Researcher: The target is the Stage 0 sporulation protein A homolog from Eubacterium sp.

Target sequence: MASILIIEDELSIAELERDYLEIAGYEVTVASTGAQAMEFVSNKNYDLYIIDIMLPDMDGIDICRNIRRTTDRPIMMISAKDSEGDKIRSFNVGADDYMTKPFSPSEMVARVKVKIERYSALKLRQTVDYDTLQYKNIRLDLDHRRVYVDDTEKELTVMEYSLLAFLLEHKGVVYSKEELYNIVWKGDATEDSTTTVAVHIKKLREKIEKNPSKPTIIETIWGVGYRIGEA

Starting binder: SDDDEEADEEIEALREQLFAAMDRIEEALDNGEEPDEGDIDRARDLFRQLMAAIRKRPDYKEILERFENAEIFARLLALILRFRRR

Computed backbone of the complex, before any changes:
């Protein structure tokens, strides 16, 4: 049974979220403060984290940053505001997804399911012998989920690795933000999908490009999408 | 059967009570008034009771889909957010 930590100070909201996730078959723990959340995280690894940005004692984005330092598990942010700035900050500190309140319970459960299943699939793939992928100075060891830039290992989140691996597996093909979201995050692109993909591309470039502002590995095909390698 | 009819009546009664509680909360907020704290707690309790009653049904997935299409969860969450705002 997969375990989820909800970090939300409004008990009625947290209990609603818990009820839907428990019906879907998840074990759910609720932390009502940032301090409680950090205590729970130090004592247990959860399969997914749901973090409200607005907490009484800490900024939820700072909690996301702190949790990401200790885990590569999926992190979903939830906010009462549809703020582009908060979305970008969340993804910059390692969030994998962002939702605004109010939200559909089915959408919340579906996003949770996809994130957990993707993580499990990537870990299973790491235990099976697969070929390495290479392009220019980038080498991906698919067997061990490791990325090397000029023979130096780089740490990627699950979604950063998944996005890079997909583009490397399909060199020369241009993918739109919506297509990448559907393939890499799951099959339900929404208005939020373009921000999610764009921030992850930016974070990848910061980690793998010699000059992220003039990328030569992950190219933008203006008005169309992203590509690794030549057509 | 009598058990099936009682379960249907329980779910419908809980739904009606939940809607009534949400209507009172919404009316107070729309009028710029403080909603009764008891109405918020009651709505949350009714939702939990409703979910528990639905879980007992063999057709619970169809019932959940219908309630989500009627935006019961989203409405409750939106009203709690309006009340929670300082």
């Amino acid at each position: 049974m997969a375990s989820i930590l909800i970090i939300e100070d409004e008990l009625s909201i947290a209990e609603l979220e818990r009820d839907y996730l428990e019906i879907a078959g998840y074990e759910v723990t609720v932390a009502s403060t940032g301090a409680q959340a950090m205590e729970f995280v130090s004592n247990k690894n959860y399969d997914l984290y749901i973090i409200d940005i607005m907490l009484p004692d800490m900024d939820g984005i700072d909690i996301c940053r702190n949790i990401r330092r200790t885990t590569d598990r999926p992190i979903m942010m939830i906010s009462a505001k549809d703020s582009e700035g908060d979305k970008i900050r969340s993804f910059n500190v390692g969030a994998d997804d962002y939702m605004t309140k109010p939200f559909s319970p089915s959408e919340m459960v579906a996003r949770v399911k996809v994130k957990i299943e993707r993580y499990s699939a990537l870990k299973l793939r790491q235990t099976v012998d697969y070929d390495t992928l290479q392009y220019k100075n980038i080498r991906l060891d698919l067997d061990h989920r490791r990325v090397y830039v000029d023979d130096t290992e780089k740490e990627l989140t699950v979604m950063e690795y998944s996005l890079l691996a997909f583009l490397l597996e399909h060199k020369g093909v241009v993918y739109s933000k919506e297509e990448l979201y559907n393939i890499v995050w799951k099959g339900d692109a929404t208005e939020d999908s373009t921000t999610t993909v764009a921030v992850h591309i930016k974070k990848l470039r910061e980690k793998i490009e010699k000059n992220p502002s003039k990328p030569t590995i992950i190219e933008t095909i203006w008005g169309v999408g992203y590509r690794i390698g030549e057509a | 059967s009598d058990d099936d009819e009682e379960a249907d009546e329980e779910i419908e009664a809980l739904r009606e009570q939940l809607f009534a509680a949400m209507d009172r909360i919404e009316e107070a907020l729309d009028n710029g008034e403080e909603p009764d704290e008891g109405d918020i707690d009651r709505a949350r309790d009714l939702f939990r009771q409703l979910m528990a009653a639905i879980r007992k049904r063999p057709d619970y997935k169809e019932i959940l889909e219908r309630f989500e299409n009627a935006e019961i969860f989203a409405r409750l969450l939106a009203l709690i957010l309006r009340f929670r705002r300082r």

Modeller: Every structure and outcome here is a computed prediction, not a measurement.

Researcher: The first round changes the binder by Arg55→Trp/Leu77→Lys. What happens?

Modeller: It scores below the start, which remains the reference. Neither design has a reliable placement on the target, so contacts cannot explain these changes in helices 2 and 4.

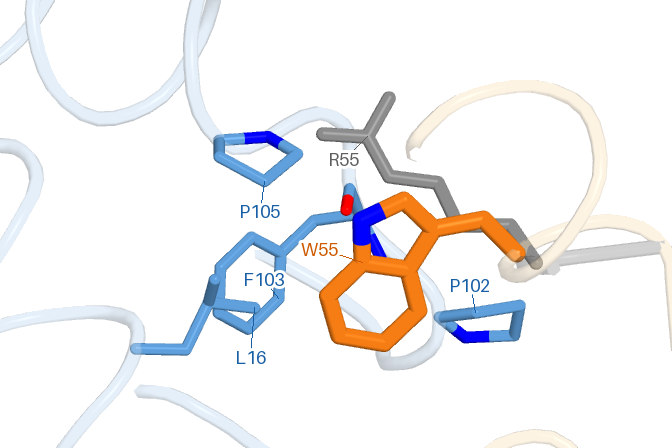
Binder Arg55→Trp near target Leu16, Pro102, Phe103 and Pro105, with the old binder overlaid on the new pose, the old side chain gray, the new orange and target residues blue. These views use one predicted model apiece and draw its polar contacts as dashes; the description keeps to bonds found in a majority of the models.

Researcher: And Arg44→Lys/Leu64→Phe/Leu77→Met/Arg84→Gln?

Modeller: The modelled interface improves, making this the reference. A defined pose appears, with Lys44 and Gln84 hydrogen-bonding to target Ser12 and Glu10. Phe64, in helix 3, rests against target Tyr20 and Ile23, while Met77 lies across Ile13, Lys101, Pro102 and Phe103. Both plausibly suit this largely nonpolar surface, though no single change can take the credit.

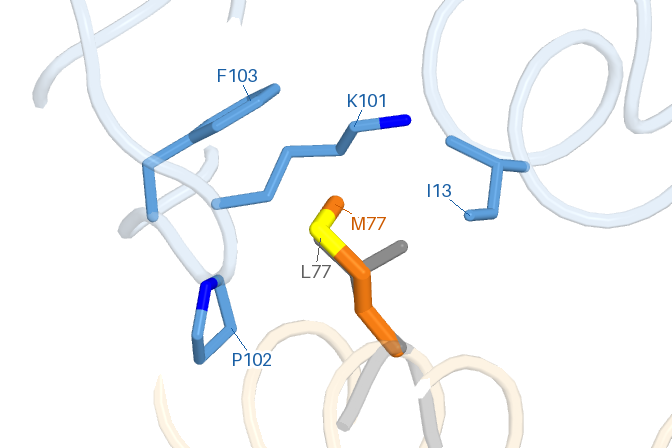
Binder Leu77→Met with target Ile13, Lys101, Pro102 and Phe103.

Researcher: What about Tyr60→Ala/Asn69→Ile/Ala70→Val/Ala74→Thr?

Modeller: These are predicted to be tolerated, with no net gain, so the reference stands. Ala60 gives up target Ile23, which binder Met51 and Ile54 pick up. Ile69 loses a backbone hydrogen bond to target Tyr20, Val70 keeps Pro105 but not Ser104, and Thr74 only grazes the surface. Gains and losses may cancel.

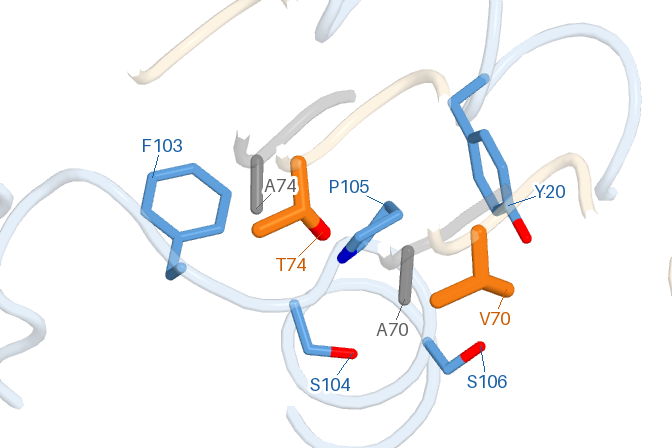
Binder Ala70→Val/Ala74→Thr with target Tyr20 and Phe103 through Ser106.

Researcher: How does Phe73→Leu/Ile80→Leu fare?

Modeller: The predicted effect is negative, and the pose becomes uncertain. In the reference, Phe73 of helix 4 spans target Leu16, Glu17, Tyr20, Phe103 and Pro105, while Ile80 meets Glu10 and Ile13. Leucine may cover less of that broad patch than a ring does.

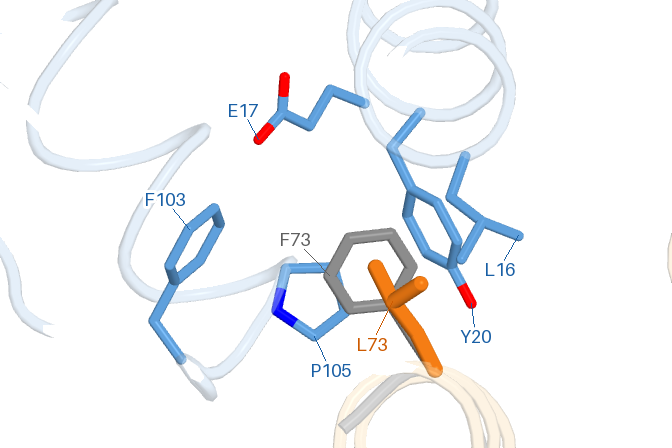
Binder Phe73→Leu, overlaid on the earlier pose, with target Leu16, Glu17, Tyr20, Phe103 and Pro105.

Researcher: Next is Met51→Phe/Arg55→Ser/Lys61→Pro/Ala70→Val.

Modeller: It scores below the reference, with no dependable pose. Serine cannot reproduce Arg55's salt bridge to target Asp19, and proline may distort helix 3. Met51 had only marginal contacts, and Val70, replacing an alanine beside target Pro105, was already part of a tolerated set.

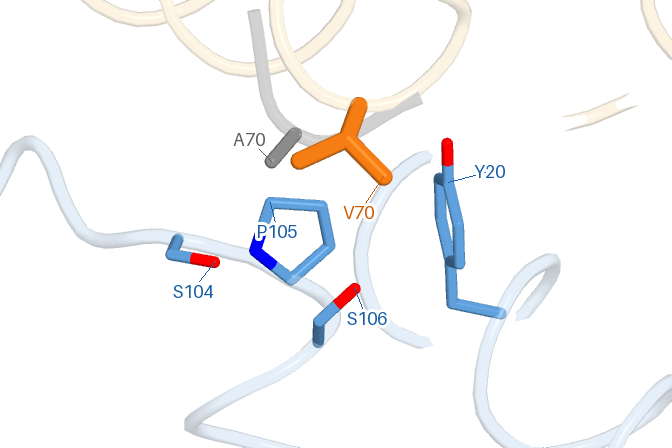
Binder Ala70→Val with target Tyr20, Ser104, Pro105 and Ser106.

Researcher: And Arg55→Leu/Phe64→Glu/Ile80→Pro/Leu81→Trp?

Modeller: That is predicted to be severely damaging, and the placement is unresolved. It removes the charge facing target Asp19 and puts an acid where a ring covered Tyr20 and Ile23. Helix 4 also takes a proline, plus extra bulk beside target Ile13 and Lys101. Any of these could contribute.

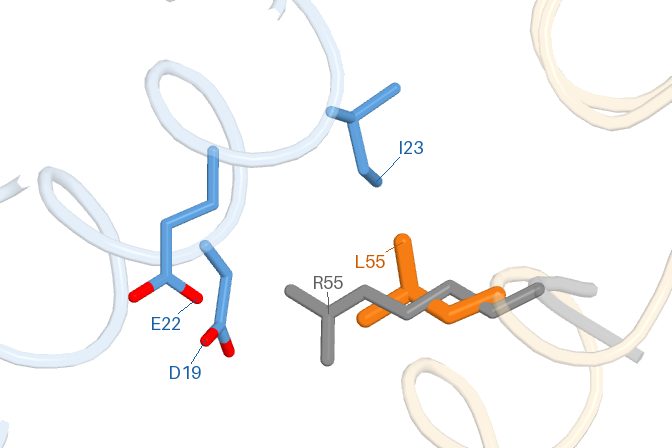
Binder Arg55→Leu, overlaid on the earlier pose, with target Asp19, Glu22 and Ile23.

Researcher: What does Lys44→Tyr/Phe73→Met do?

Modeller: It is predicted to destabilize the complex, and no clear pose emerges. Tyrosine replaces the lysine that hydrogen-bonded to target Ser12, and flexible methionine may be a poor substitute for the flat ring between Leu16 and Pro105.

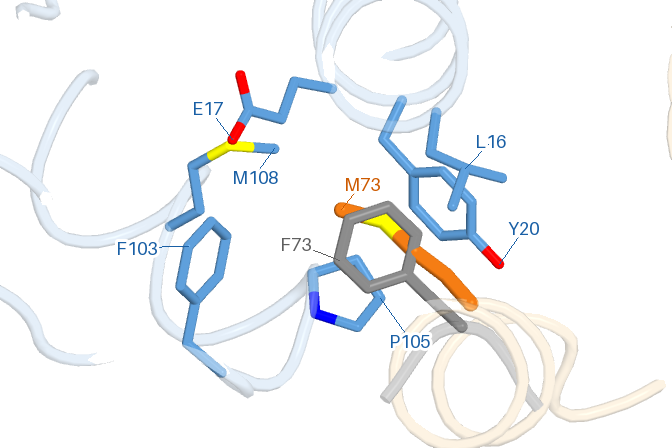
Binder Phe73→Met with target Leu16, Glu17, Tyr20, Phe103, Pro105 and Met108.

Researcher: Then Arg55→Phe/Phe73→Trp/Met77→Ala/Leu81→Ile?

Modeller: This scores far below the reference and cannot be placed reliably. Alanine lacks Met77's reach toward target Pro102 and Phe103, tryptophan may crowd the Phe73 site, and Phe55 offers Asp19 no charge. Ile81 also reshapes a side chain that touched target Ile13 and Lys101.

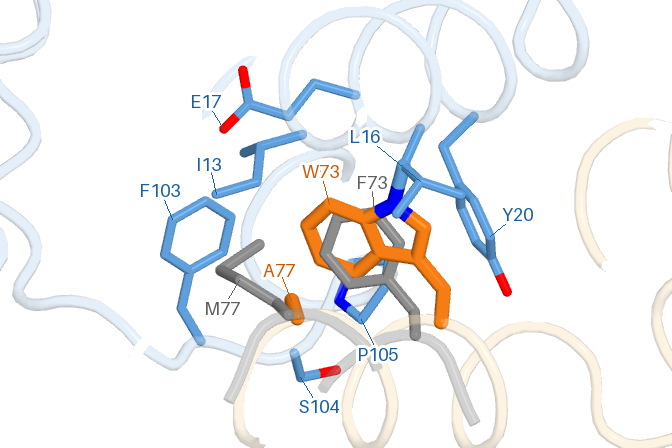
Binder Phe73→Trp/Met77→Ala with target Ile13, Leu16, Glu17, Tyr20 and Phe103 through Pro105.

Researcher: How about Phe47→Trp/Arg55→Ile/Asn69→Phe/Ala70→Trp?

Modeller: The modelled interface deteriorates, leaving the pose in doubt. Phe47 sat against target Leu16 and Tyr20, Asn69 beside Tyr20, and Ala70 against Ser104 and Pro105. Three larger side chains may overfill that region, while Ile55 cannot pair with Asp19.

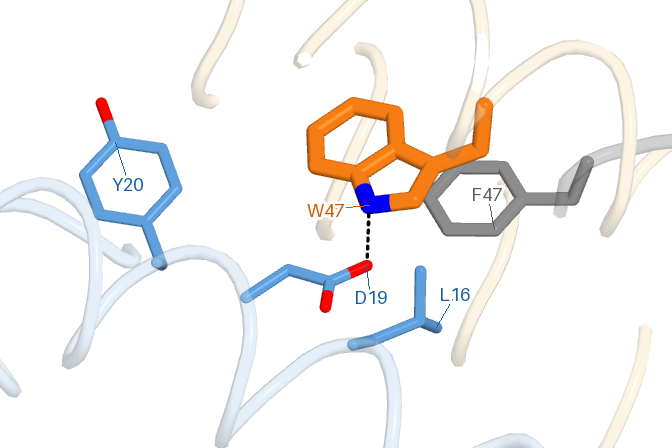
Binder Phe47→Trp with target Leu16, Asp19 and Tyr20.

Researcher: And Met51→Arg/Arg55→Lys?

Modeller: The predicted effect is strongly positive, and this becomes the reference. Met51 merely brushed target Asp19 and Ile23, whereas Arg51 forms salt bridges with Glu15 and Asp19. Lys55 preserves the Asp19 bridge, and binder Lys44 switches from target Ser12 to Glu10. Helix 2 now sets three positive side chains along an acidic stripe, which probably explains the gain.

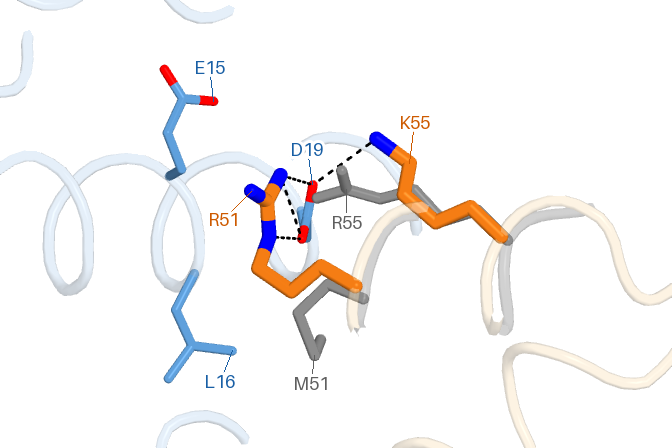
Binder Met51→Arg/Arg55→Lys with target Glu15, Leu16 and Asp19, the old binder overlaid on the new pose.

Researcher: What comes of Glu65→Arg/Glu68→Asn?

Modeller: The pair is predicted to be damaging. Glu68, in a binder loop, hydrogen-bonded to target Tyr20, Ser104 and Ser106, but the shorter, neutral asparagine only skims Tyr20. Position 65 makes little contact either way. The pose shifts, bringing binder Arg51 near the like charge of target Arg18.

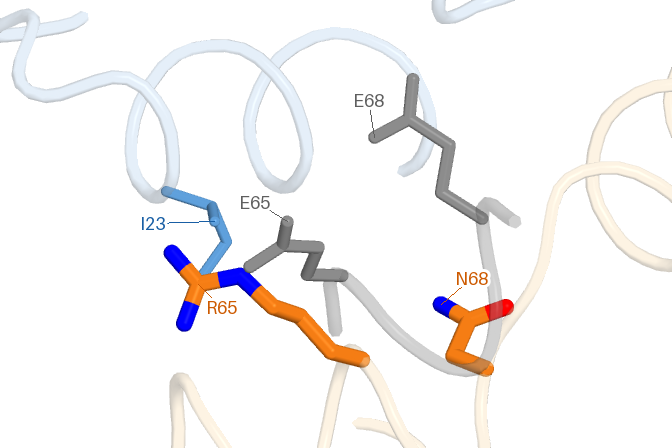
Binder Glu65→Arg/Glu68→Asn with target Ile23, the old binder overlaid on the new pose.

Researcher: And Ile54→Met/Ala74→Thr?

Modeller: It scores above the reference and replaces it, though direct contacts hardly explain why. Position 54 has no lasting target contact before or after, and Thr74 lightly touches target Pro102 through Pro105, where alanine grazed only Pro102. A shift in pose may matter, as Lys55 gains a salt bridge to target Glu22 and Asn69 settles against Tyr20.

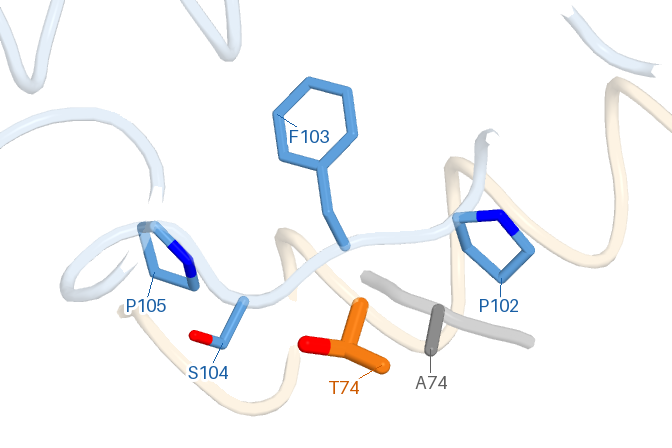
Binder Ala74→Thr with target Pro102, Phe103, Ser104 and Pro105.

Researcher: What about Arg51→Gln/Phe73→Thr?

Modeller: The modelled interface deteriorates sharply. Neutral Gln51 loses the salt bridges to target Glu15 and Asp19, and small Thr73 retains only Leu16 from the ring's broad footprint. Charge pairing and nonpolar packing go together here, so their shares cannot be separated.

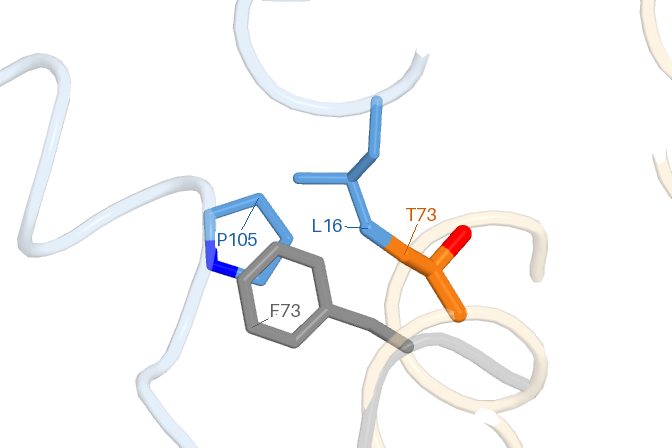
Binder Phe73→Thr with target Leu16 and Pro105, the old binder overlaid on the new pose.

Researcher: How does Glu65→Asp/Ile72→Val/Phe73→Leu/Ala78→Val do?

Modeller: It is predicted to destabilize the complex greatly. Leu73 keeps target Leu16, Tyr20 and Pro105 but loses Glu17, Phe103 and Met108, and binder Leu76 and Ile80 lose packing too. Positions 65 and 72 shed only faint contacts, and Val78 still meets target Pro102, so the missing ring is the likeliest cause.

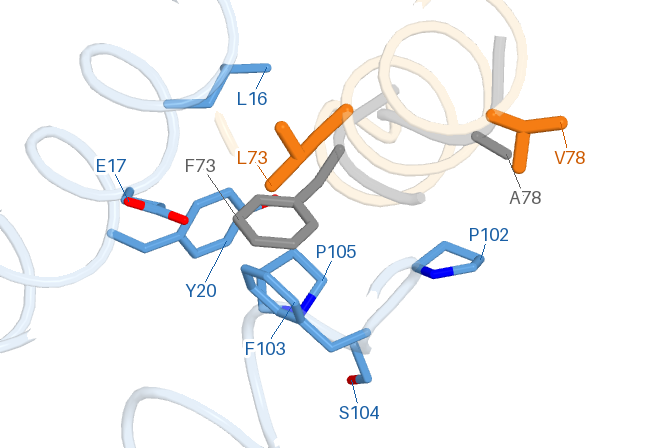
Binder Phe73→Leu/Ala78→Val with target Leu16, Glu17, Tyr20 and Pro102 through Pro105.

Researcher: And Phe64→Met/Ala78→Val?

Modeller: The predicted effect is negative. Met64 holds target Tyr20 and Ile23 and adds a backbone hydrogen bond, but no longer covers Asp19, and Lys55's bridge to Glu22 disappears. Val78 touches target Pro102 as alanine did. Either the lost ring or valine's poorer fit in a helix could be responsible.

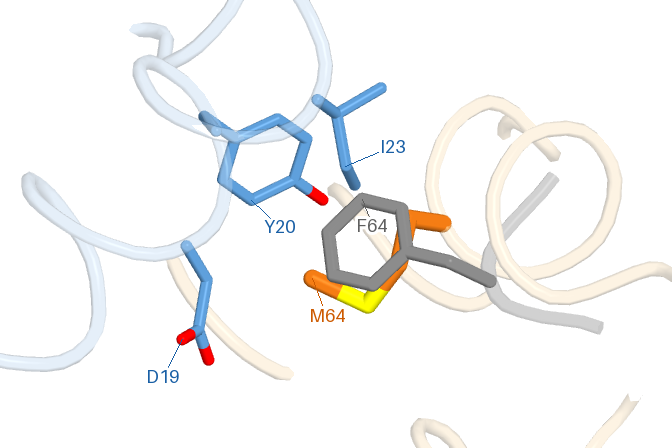
Binder Phe64→Met with target Asp19, Tyr20 and Ile23.

Researcher: What does Asn69→Ile/Leu81→Thr give?

Modeller: It is predicted to be advantageous and becomes the reference. Ile69 reaches target Leu16 as well as Tyr20, plausibly extending the nonpolar core, while Thr81 moves from Lys101 and Pro102 to Ala80. Ile69 also appeared in the tolerated set, so any benefit may depend on its surroundings.

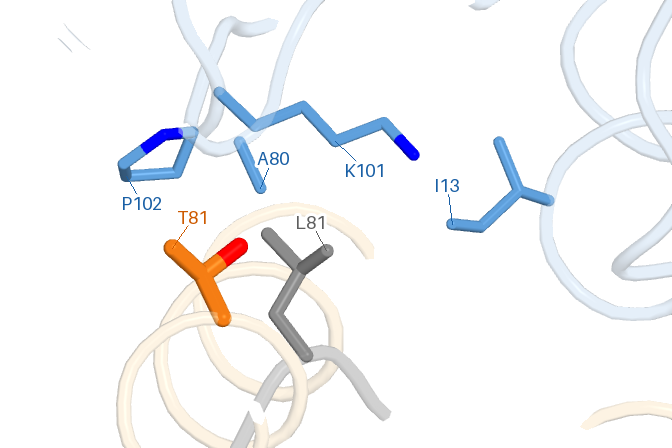
Binder Leu81→Thr with target Ile13, Ala80, Lys101 and Pro102.

Researcher: Which design is best overall?

Modeller: That one, which scores far above the start and has a confidently modelled interface: SDDDEEADEEIEALREQLFAAMDRIEEALDNGEEPDEGDIDRAKDLFRQLRAAMKKRPDYKEIFERFEIAEIFTRLMALITRFQRR

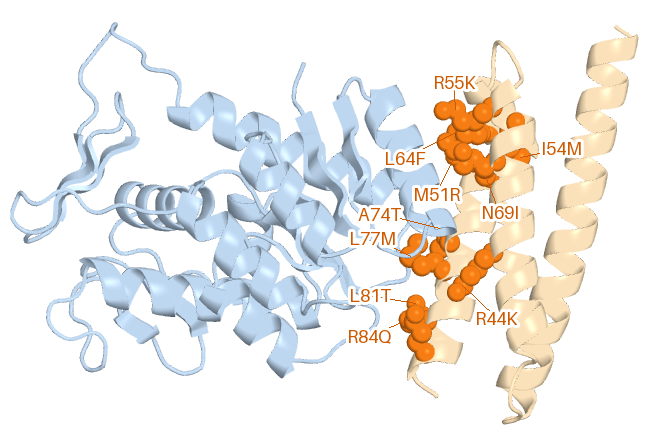
The final complex, with the target pale blue, the binder pale orange and side chains that differ from the start as orange spheres.

Researcher: So what does this target want from a binder?

Modeller: The predictions favor a nonpolar core bordered by positive charge. Binder Phe47, Phe64, Ile69 and Phe73 surround target Leu16, with Phe64 and Ile69 also covering Tyr20. Long, flexible Met77 lies along the target's Lys101 to Phe103 loop, alanines at 70 and 78 sit against its prolines, and Thr74 hydrogen-bonds to its Phe103 backbone. On helix 2, Lys44, Arg48, Arg51 and Lys55 pair with target Glu10, Glu15 and Asp19.

The predictions disfavor replacing Phe73 or Phe64, removing the charge at 51 or 55, swapping Glu68 for asparagine, and adding helix prolines or bulky rings at the interface. Each came with other changes, so these are tendencies, with the most consistent support for phenylalanine at 73 and a positive side chain at 55.